# Nanobody substitutions against a serine aminopeptidase S33 domain

A loop methionine, with leucine and phenylalanine side chains nearby, marks the site addressed here on a serine aminopeptidase S33 domain-containing protein from Alphaproteobacteria. The binder is a 122-residue nanobody, numbered sequentially rather than by an antibody scheme. All structures and binding effects described here are computed, not measured.

Target: MISFYFGSTDRRLFGAYHPAQGGGGNRAVLLCYPWGFEYANAHRSMVRLANLLSQAGYHALRFDYYGTGDSAGEDRDADLSGAREDIARAIGELRELSGVETVSIIGLRLGAALAVMTTRDMPSMVDRLVLWDPVIDGVRYMEELYDLDDSLNIPGVGSAGVFSVEDGGGREVMGLPLTARVASEISGVKLTTTLSGLPNETLVIVTCASSGQKGLKAYVDGTNGQSTFERIEDHAAWHEDWPDNAGVIPVSVLNRILSWMR

Starting nanobody: QVQLAESGGGLVQAGGSLRLSCAASGRGSGFLVMGWFRQAPGKERDFVAGIITWNGKTYYADSVKGRFTITRDNYKNTLYLQMDSLKPEDTAVYYCKGVRLGPGTIKPEPVWGQGTLVTVSS

Predicted structure:
Amino acid sequence: MISFYFGSTDRRLFGAYHPAQGGGGNRAVLLCYPWGFEYANAHRSMVRLANLLSQAGYHALRFDYYGTGDSAGEDRDADLSGAREDIARAIGELRELSGVETVSIIGLRLGAALAVMTTRDMPSMVDRLVLWDPVIDGVRYMEELYDLDDSLNIPGVGSAGVFSVEDGGGREVMGLPLTARVASEISGVKLTTTLSGLPNETLVIVTCASSGQKGLKAYVDGTNGQSTFERIEDHAAWHEDWPDNAGVIPVSVLNRILSWMR
Amino acid sequence: QVQLAESGGGLVQAGGSLRLSCAASGRGSGFLVMGWFRQAPGKERDFVAGIITWNGKTYYADSVKGRFTITRDNYKNTLYLQMDSLKPEDTAVYYCKGVRLGPGTIKPEPVWGQGTLVTVSS
Repeated sequence: MISFYFGSTDRRLFGAYHPAQGGGGNRAVLLCYPWGFEYANAHRSMVRLANLLSQAGYHALRFDYYGTGDSAGEDRDADLSGAREDIARAIGELRELSGVETVSIIGLRLGAALAVMTTRDMPSMVDRLVLWDPVIDGVRYMEELYDLDDSLNIPGVGSAGVFSVEDGGGREVMGLPLTARVASEISGVKLTTTLSGLPNETLVIVTCASSGQKGLKAYVDGTNGQSTFERIEDHAAWHEDWPDNAGVIPVSVLNRILSWMR
Repeated sequence: QVQLAESGGGLVQAGGSLRLSCAASGRGSGFLVMGWFRQAPGKERDFVAGIITWNGKTYYADSVKGRFTITRDNYKNTLYLQMDSLKPEDTAVYYCKGVRLGPGTIKPEPVWGQGTLVTVSS
């Protein structure tokens, strides 16, 4: 795996490139991380998947969005419109690194929604999509985040602990600023609508029940086998990143993604 | 089953110190948020201190700021409360709380310990 920086001087992004093994890789895949604490919790699963894809002959790229991880910017600078631009730039970077003309995308949680939005802007640049426990309804996703934050019942944090931020108010969620701009962008996520009409062959995997899955499944079933919706009994990759020895890596999910992409 | 076990309570003179421990065990003992609460005789359970596990951000009740310190040992899966400059008003049963996501769901699941008694004498 090769670590590097890409993007512009004022929007520098961290990348981790996993070259295809076996010398003949003509396929490439971009991995789109989830947002916030889900990013941290999913990291080991995303690294494992990238390594397995590389061993299976894929050029794989992981990267951090602006304002996240080892990329430039601060937590409060991160937003969804910027993350969509970062995905588009990462597609270009992976094409140059690998020499492959079109790339597949695997997105987890909010990363899945961002991947579909970016694909709608450039569908001919994207081969296939894997939507892994996708955020389908942004309003419901915001409710999930608030429920987690409120569950400890800390005075001055959660629903009672509103923090003012530069873009006209907002709050802190799980230790990160959630600006009014980002809250509005997340609330606008409607995955099934954004996916509708895209030509890209798509695998949807779900491990947890969440809002909007019936509508997404109905859409996918209506594609007459071009796309697939699967429920897999396994760990949710964005849950707890505090494993004892075994870790919480959803092996069945990773194996299904690998088999589907072969 | 996920469990939390407190220890380190006891009798201490005013101005003294104690360190409470909360050991997490069982499948799914990864918590998103952890904290300490206390309940004095005849009173409701009150928040003392909390920590968000993924980034280590901490929170304190006003009555304990500057005297109490919450920390977490990632390797031992253990939460600590260092209590300095103890006052008789700090006398209570101290409870550890953790919040996790239940299997197959996105709903928060709180887990409580059994409590440990702290008595601060004048």

Initially, binder Ile52 and Trp54 in CDR2 meet that methionine, target Met174, while CDR1 and CDR3 rest against target Leu148 and Leu152. Each mutant is built on and compared with the reference, the best design up to that point. Substitutions are always in the binder.

## 1. Phe31Leu

Phe31Leu leaves predicted affinity about the same and is not retained. This CDR1 phenylalanine only grazes target Glu240, and leucine makes no persistent contact, so the ring appears to contribute little.

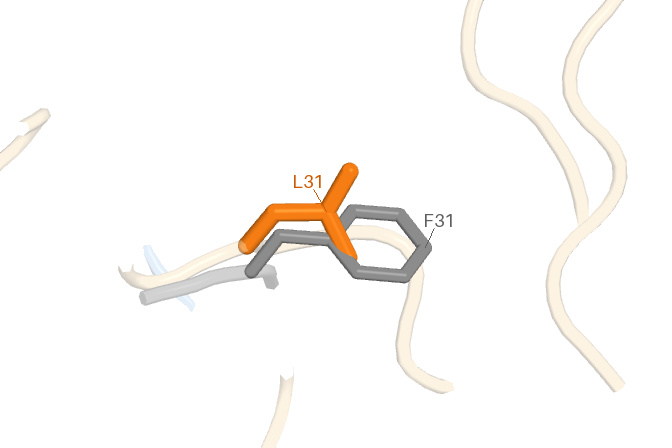
Phe31Leu, with no target residue near enough to draw; close-ups show old side chains in gray, new ones in orange and target residues in blue. Dashes in these pictures mark polar contacts in a single prediction; the text counts only contacts that most of the models share.

## 2. Ile52Thr/Trp54Tyr/Pro108Val

Ile52Thr/Trp54Tyr/Pro108Val is computed to be unfavorable, and the reference stands. In the reference, CDR2 Ile52 covers target Met174, and Trp54 lies against target Phe37, Ala40 and Leu176 while hydrogen bonding to the Met174 backbone. CDR3 Pro108 touches target Asp147, Leu148 and Ser151. The mutant cannot be placed reliably. Reduced nonpolar surface in CDR2 is a plausible cause, but no substitution can be singled out.

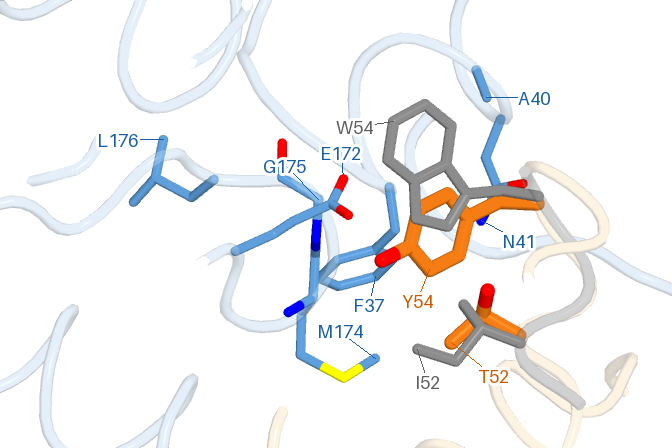
Trp54Tyr and Ile52Thr, with target Phe37, Ala40, Met174 and Leu176.

## 3. Phe31Arg

With Phe31Arg, predicted affinity falls sharply, and the mutant is discarded. Arginine might be expected to pair with target Glu240, yet no dependable binding mode emerges. The marginal contact of Phe31 does not explain the loss. Since leucine is tolerated, the position may need nonpolar character to support CDR1.

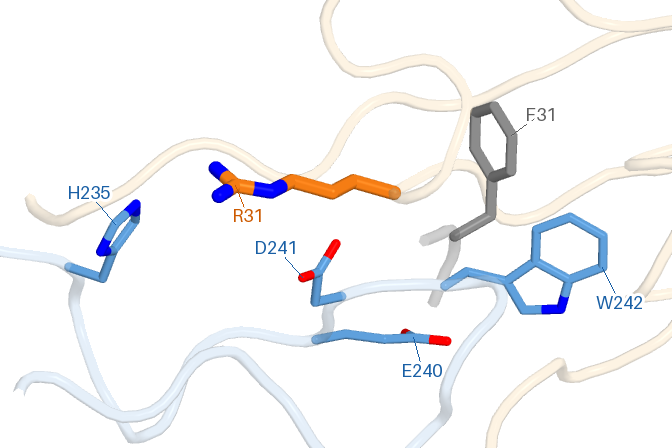
Phe31Arg, with target His235, Glu240, Asp241 and Trp242.

## 4. Pro108Tyr

Pro108Tyr is computed to be neutral, so proline stays. Tyrosine keeps target Leu148 and exchanges Asp147 and Ser151 for Glu144. Binder Gly104 and Ile106 gain backbone hydrogen bonds to target Ala209, and Ile106 reaches target Trp238, while binder Lys57 loses its packing against target Glu172. These changes seem to cancel.

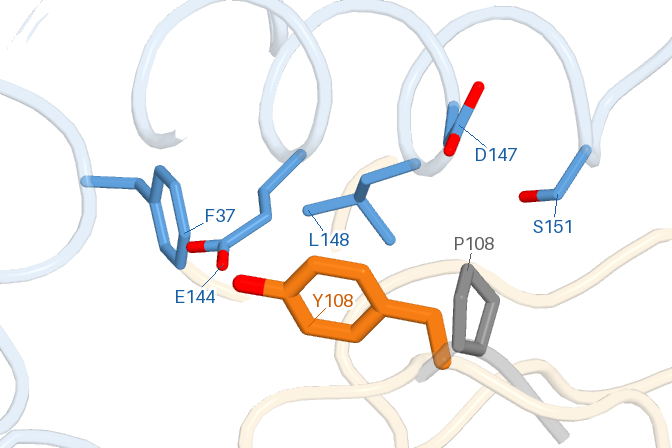
Pro108Tyr, with target Glu144, Asp147, Leu148 and Ser151.

## 5. Ile106Thr

Predicted affinity rises with Ile106Thr, which becomes the reference. The CDR3 isoleucine merely leans on target Glu144, whereas threonine keeps that contact and adds a hydrogen bond. A hydroxyl probably suits the carboxylate better than hydrocarbon does. Neighboring binder Thr105 also gains a backbone hydrogen bond to target His239.

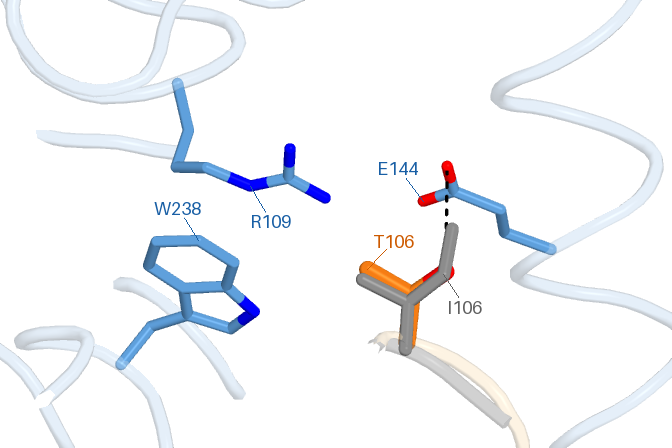
Ile106Thr, with target Arg109, Glu144 and Trp238.

## 6. Pro108Trp

Pro108Trp is computed to be strongly unfavorable and is dropped. Proline sits against the target helix bearing Asp147, Leu148 and Ser151; with tryptophan, no trustworthy complex is obtained. Bulk alone is an incomplete explanation, given that tyrosine is tolerated in the starting design.

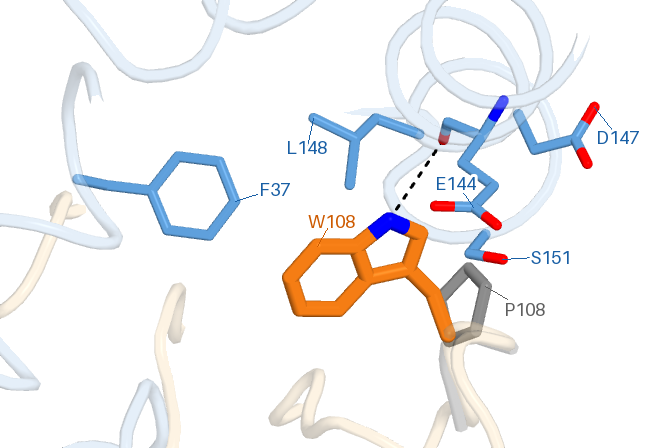
Pro108Trp, with target Glu144, Asp147, Leu148 and Ser151.

## 7. Arg100Lys/Gly104Asn/Thr105Ser

Arg100Lys/Gly104Asn/Thr105Ser is computed to be favorable, and all three CDR3 substitutions are carried forward. Gly104 only skims target Thr207 through Ala209, but asparagine hydrogen bonds to the backbone of target Thr207 and Asp234. Ser105 preserves the backbone bond to target His239, and neither residue at position 100 holds a stable contact in this comparison.

Elsewhere, binder Trp54, Asn55 and Leu101 gain contacts with target Gly36, Gly175 and Leu148, respectively. The asparagine amide is well suited to available backbone groups, although its contribution is not isolated.

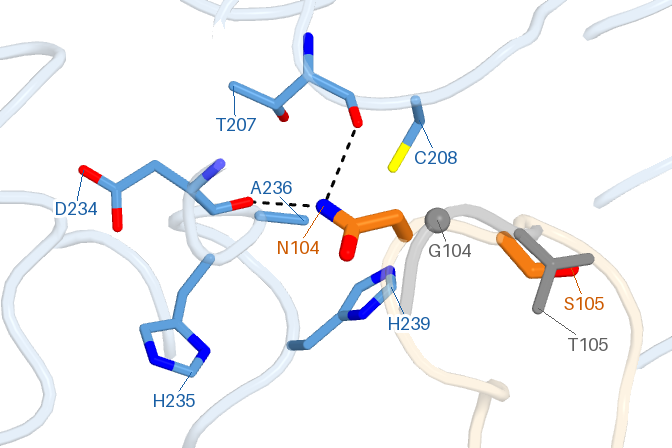
Gly104Asn and Thr105Ser, with target Thr207, Asp234 and His239.

## 8. Ser105Phe

Ser105Phe causes a large fall in predicted affinity, and serine is kept. The ring settles against target Cys208 and His239, the backbone bond to His239 disappears, and the nanobody shifts. Binder Lys97 and Val99 lose target Ser151, and binder Val33 trades target Met174 for Ile154. Despite other new contacts, accommodating the ring seems to disturb the wider interface.

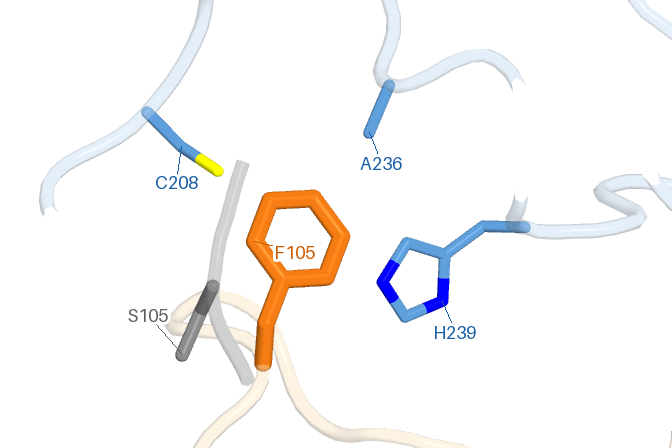
Ser105Phe, with target Cys208, Ala236 and His239.

## 9. Pro108Phe

Predicted affinity falls steeply with Pro108Phe, leaving the reference unchanged. Proline here contacts target Asp147 and Leu148, while the mutant has no well-defined placement. The contacts do not explain why tyrosine fares better. It is tested before the substitutions at 100 and 104–106, so the surrounding loop may matter.

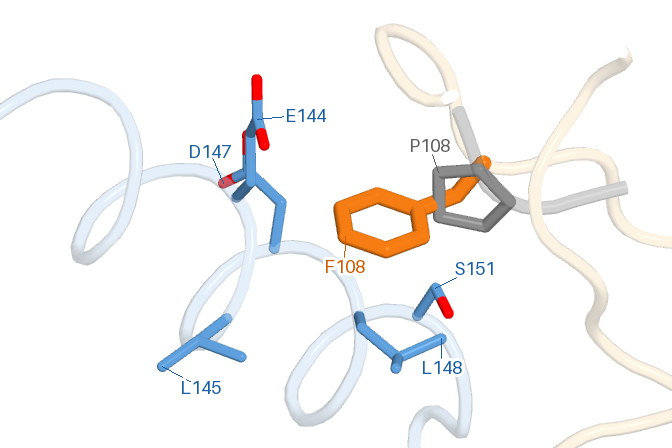
Pro108Phe, with target Glu144, Asp147, Leu148 and Ser151.

## 10. Val33Leu

Val33Leu raises predicted affinity and is adopted. The CDR1 valine touches target Leu152 and Met174; leucine keeps both and extends to Leu148, probably filling this nonpolar patch more fully. Binder framework residue Asn74 also comes against target Asn245.

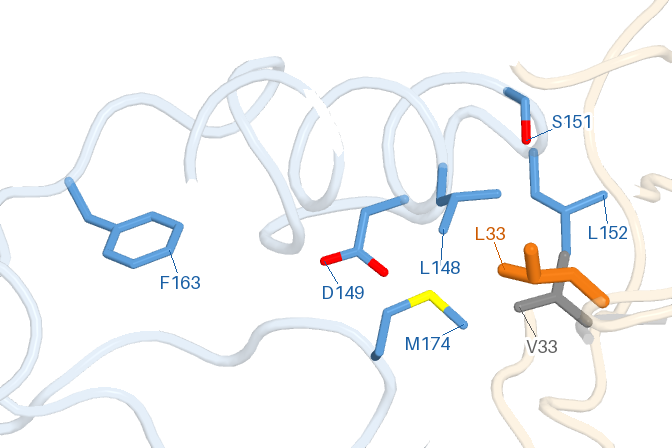
Val33Leu, with target Leu148, Leu152 and Met174.

## 11. Met34Glu

For Met34Glu, predicted affinity holds steady, and methionine is retained. Either CDR1 side chain only brushes target Leu152, and the contact of binder Asn74 with target Asn245 lapses. Position 34 usually faces the nanobody core, so a neutral binding prediction does not establish that the fold tolerates a charge there.

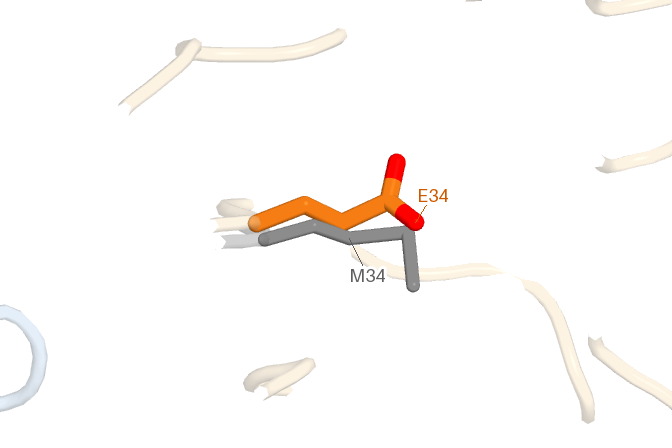
Met34Glu, with no target residue close enough to be shown.

## 12. Leu33Tyr

Leu33Tyr is computed to be favorable and supplies the new reference. Tyrosine gives up target Leu148 and Met174, but lies against Leu152 and Ile154 and hydrogen bonds to the Leu152 backbone. Combining nonpolar contact with a polar anchor may account for the gain.

The binder framework adjusts too: its Phe37 moves from target Leu152 to Asn153, and its Asn74 leaves target Asn245 to contact Asp244 and bond to its backbone. Binder Val99 loses target Ser151.

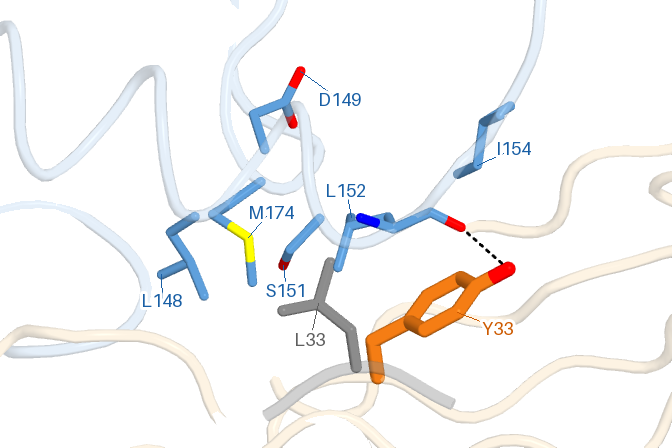
Leu33Tyr, with target Leu148, Leu152, Ile154 and Met174.

## 13. Leu32Ile/Gly102Tyr/Ser105Pro

Leu32Ile/Gly102Tyr/Ser105Pro lowers predicted affinity greatly and is set aside. In CDR1, isoleucine keeps target Leu148 but exchanges Phe37 and Glu240 for Met174. In CDR3, Tyr102 remains as peripheral to target His239 as glycine, while Pro105 meets target Cys208 and Trp238 without the backbone bond to His239.

Binder Asn74 loses target Asp244 and binder Lys100 loses its packing on target Glu240, although binder Lys97 and Leu101 gain contacts. Proline's rigid backbone and missing amide hydrogen could matter, but the effects cannot be separated.

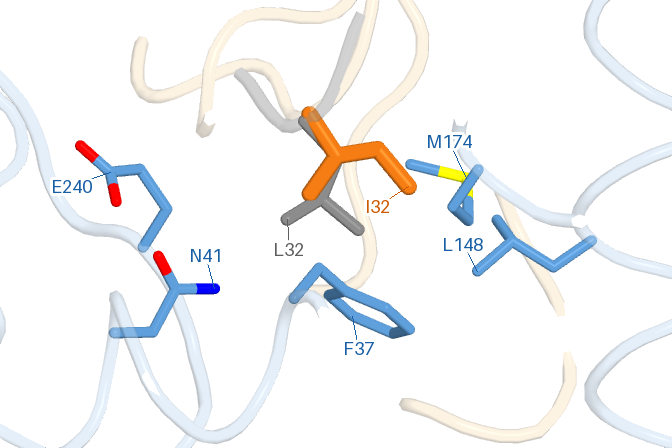
Leu32Ile, with target Phe37, Leu148, Met174 and Glu240.

## 14. Gly102Glu

Gly102Glu has no appreciable effect on predicted affinity, so glycine remains. Both residues make only glancing contact with target His239, suggesting that this CDR3 side chain points away from the interface.

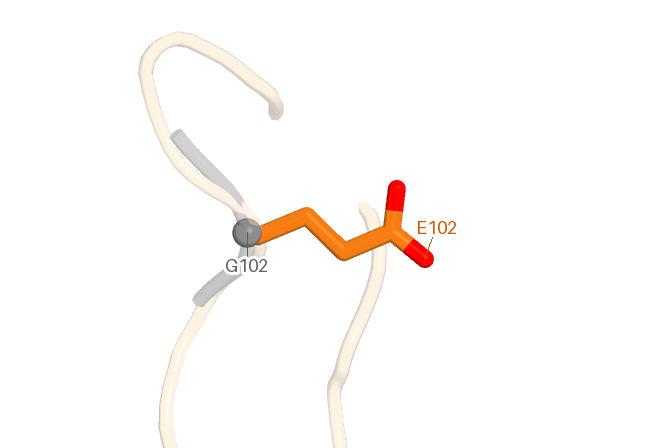
Gly102Glu, with no target residue within drawing range.

## 15. Thr106Ile

Predicted affinity falls with Thr106Ile, and the reversion is not kept. Isoleucine touches target Glu144 and Ser210 but cannot hydrogen bond to the carboxylate. Binder Asn74 and Lys100 also lose contacts with target Asp244 and Glu240, respectively. Together with mutant 5, this supports a role for the threonine hydroxyl in two different backgrounds.

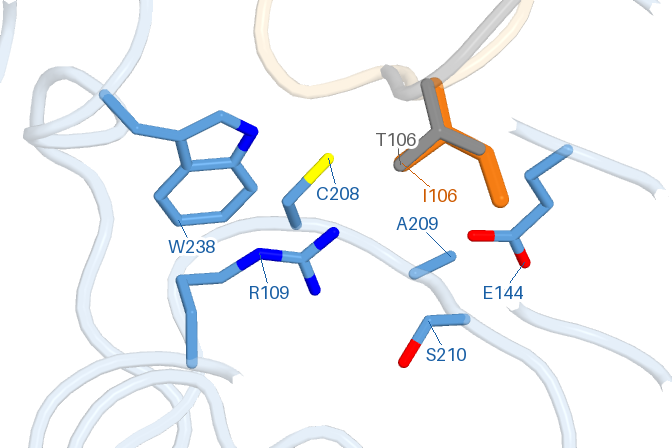
Thr106Ile, with target Glu144, Ser210 and Trp238.

## 16. Leu32Arg

Leu32Arg is computed to be unfavorable, and leucine stays. Arginine retains target Phe37 and Leu148 and bonds to the Trp238 backbone, but loses Glu240. Binder Asn74 forfeits its hydrogen bonds to target Trp242 and Asp244, and binder Lys100 no longer packs against Glu240. The new bond apparently does not repay these losses or the cost of a charge beside nonpolar residues.

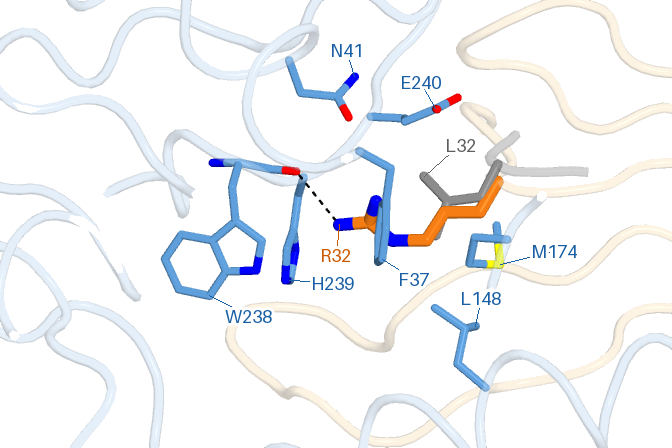
Leu32Arg, with target Phe37, Leu148, Trp238 and Glu240.

## 17. Leu32Ile/Thr53Gln/Lys100Arg

With Leu32Ile/Thr53Gln/Lys100Arg, predicted affinity falls, and the reference is kept. Isoleucine again trades target Phe37 and Glu240 for Met174. CDR2 Gln53 touches target Trp242 instead of Asp244. Lys100 forms a salt bridge with target Glu240 in this reference, whereas arginine finds no lasting partner.

Binder Asn74 and Leu101 lose hydrogen bonds along the target's Glu240–Asp244 loop, while binder Arg72, Gly102 and Pro103 gain contacts. A looser hold on that loop is a possible cause, though no single substitution can be blamed.

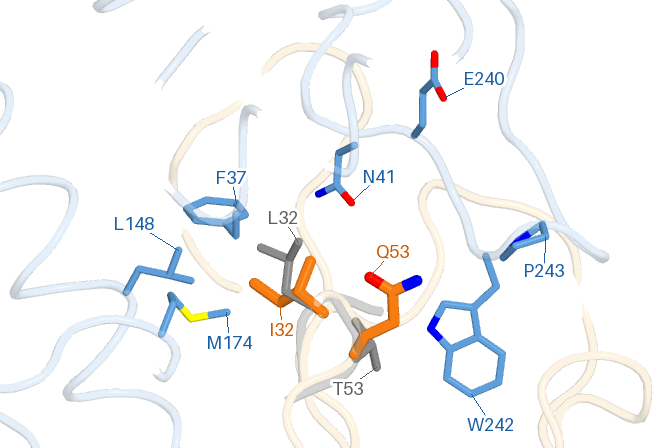
Leu32Ile and Thr53Gln, with target Phe37, Leu148, Glu240 and Trp242.

## Final design

The best design is mutant 12, which differs from the start by Val33Tyr/Arg100Lys/Gly104Asn/Thr105Ser/Ile106Thr. Its predicted affinity is much higher, and its interface is modelled with confidence.

Final nanobody: QVQLAESGGGLVQAGGSLRLSCAASGRGSGFLYMGWFRQAPGKERDFVAGIITWNGKTYYADSVKGRFTITRDNYKNTLYLQMDSLKPEDTAVYYCKGVKLGPNSTKPEPVWGQGTLVTVSS

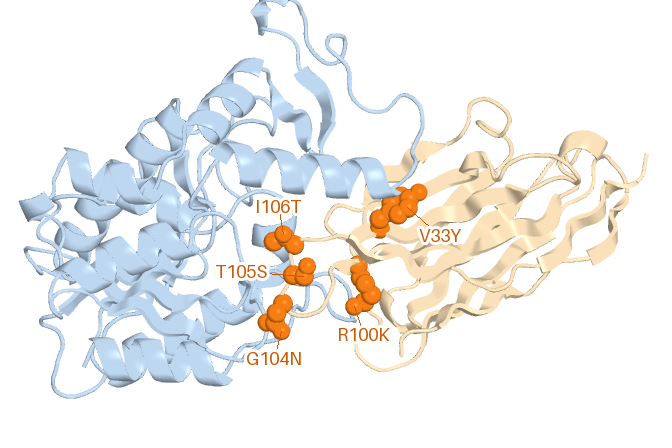
The final complex, with the target in pale blue, the binder in pale orange and side chains that differ from the start as orange spheres.

## What the predictions favor

The predictions favor a nonpolar center bordered by polar contacts. Binder Leu32, Ile52 and Trp54 cover target Phe37, Leu148, Met174 and Leu176, while binder Phe47 and Tyr59 meet the loop around target Ile154. At binder position 33, leucine outperforms valine, and tyrosine does better still, pairing a ring with a hydrogen bond to the target backbone.

In CDR3, the clearest preference is threonine at 106, facing target Glu144. Asn104, bonded to target backbone, and a small hydroxyl residue at 105 also belong to the favored arrangement. Binder Lys57, Arg72 and Lys100 pair with target Glu172, Asp244 and Glu240, respectively, although their individual contributions are untested.

The predictions argue against arginine at binder positions 31 and 32, phenylalanine at 105, isoleucine at 106, and phenylalanine or tryptophan in place of Pro108. Mutants containing Ile32, Pro105 or the Thr52/Tyr54 pair also fare poorly, but are tested only in combinations. Glutamate at 34 or 102 offers no computed benefit.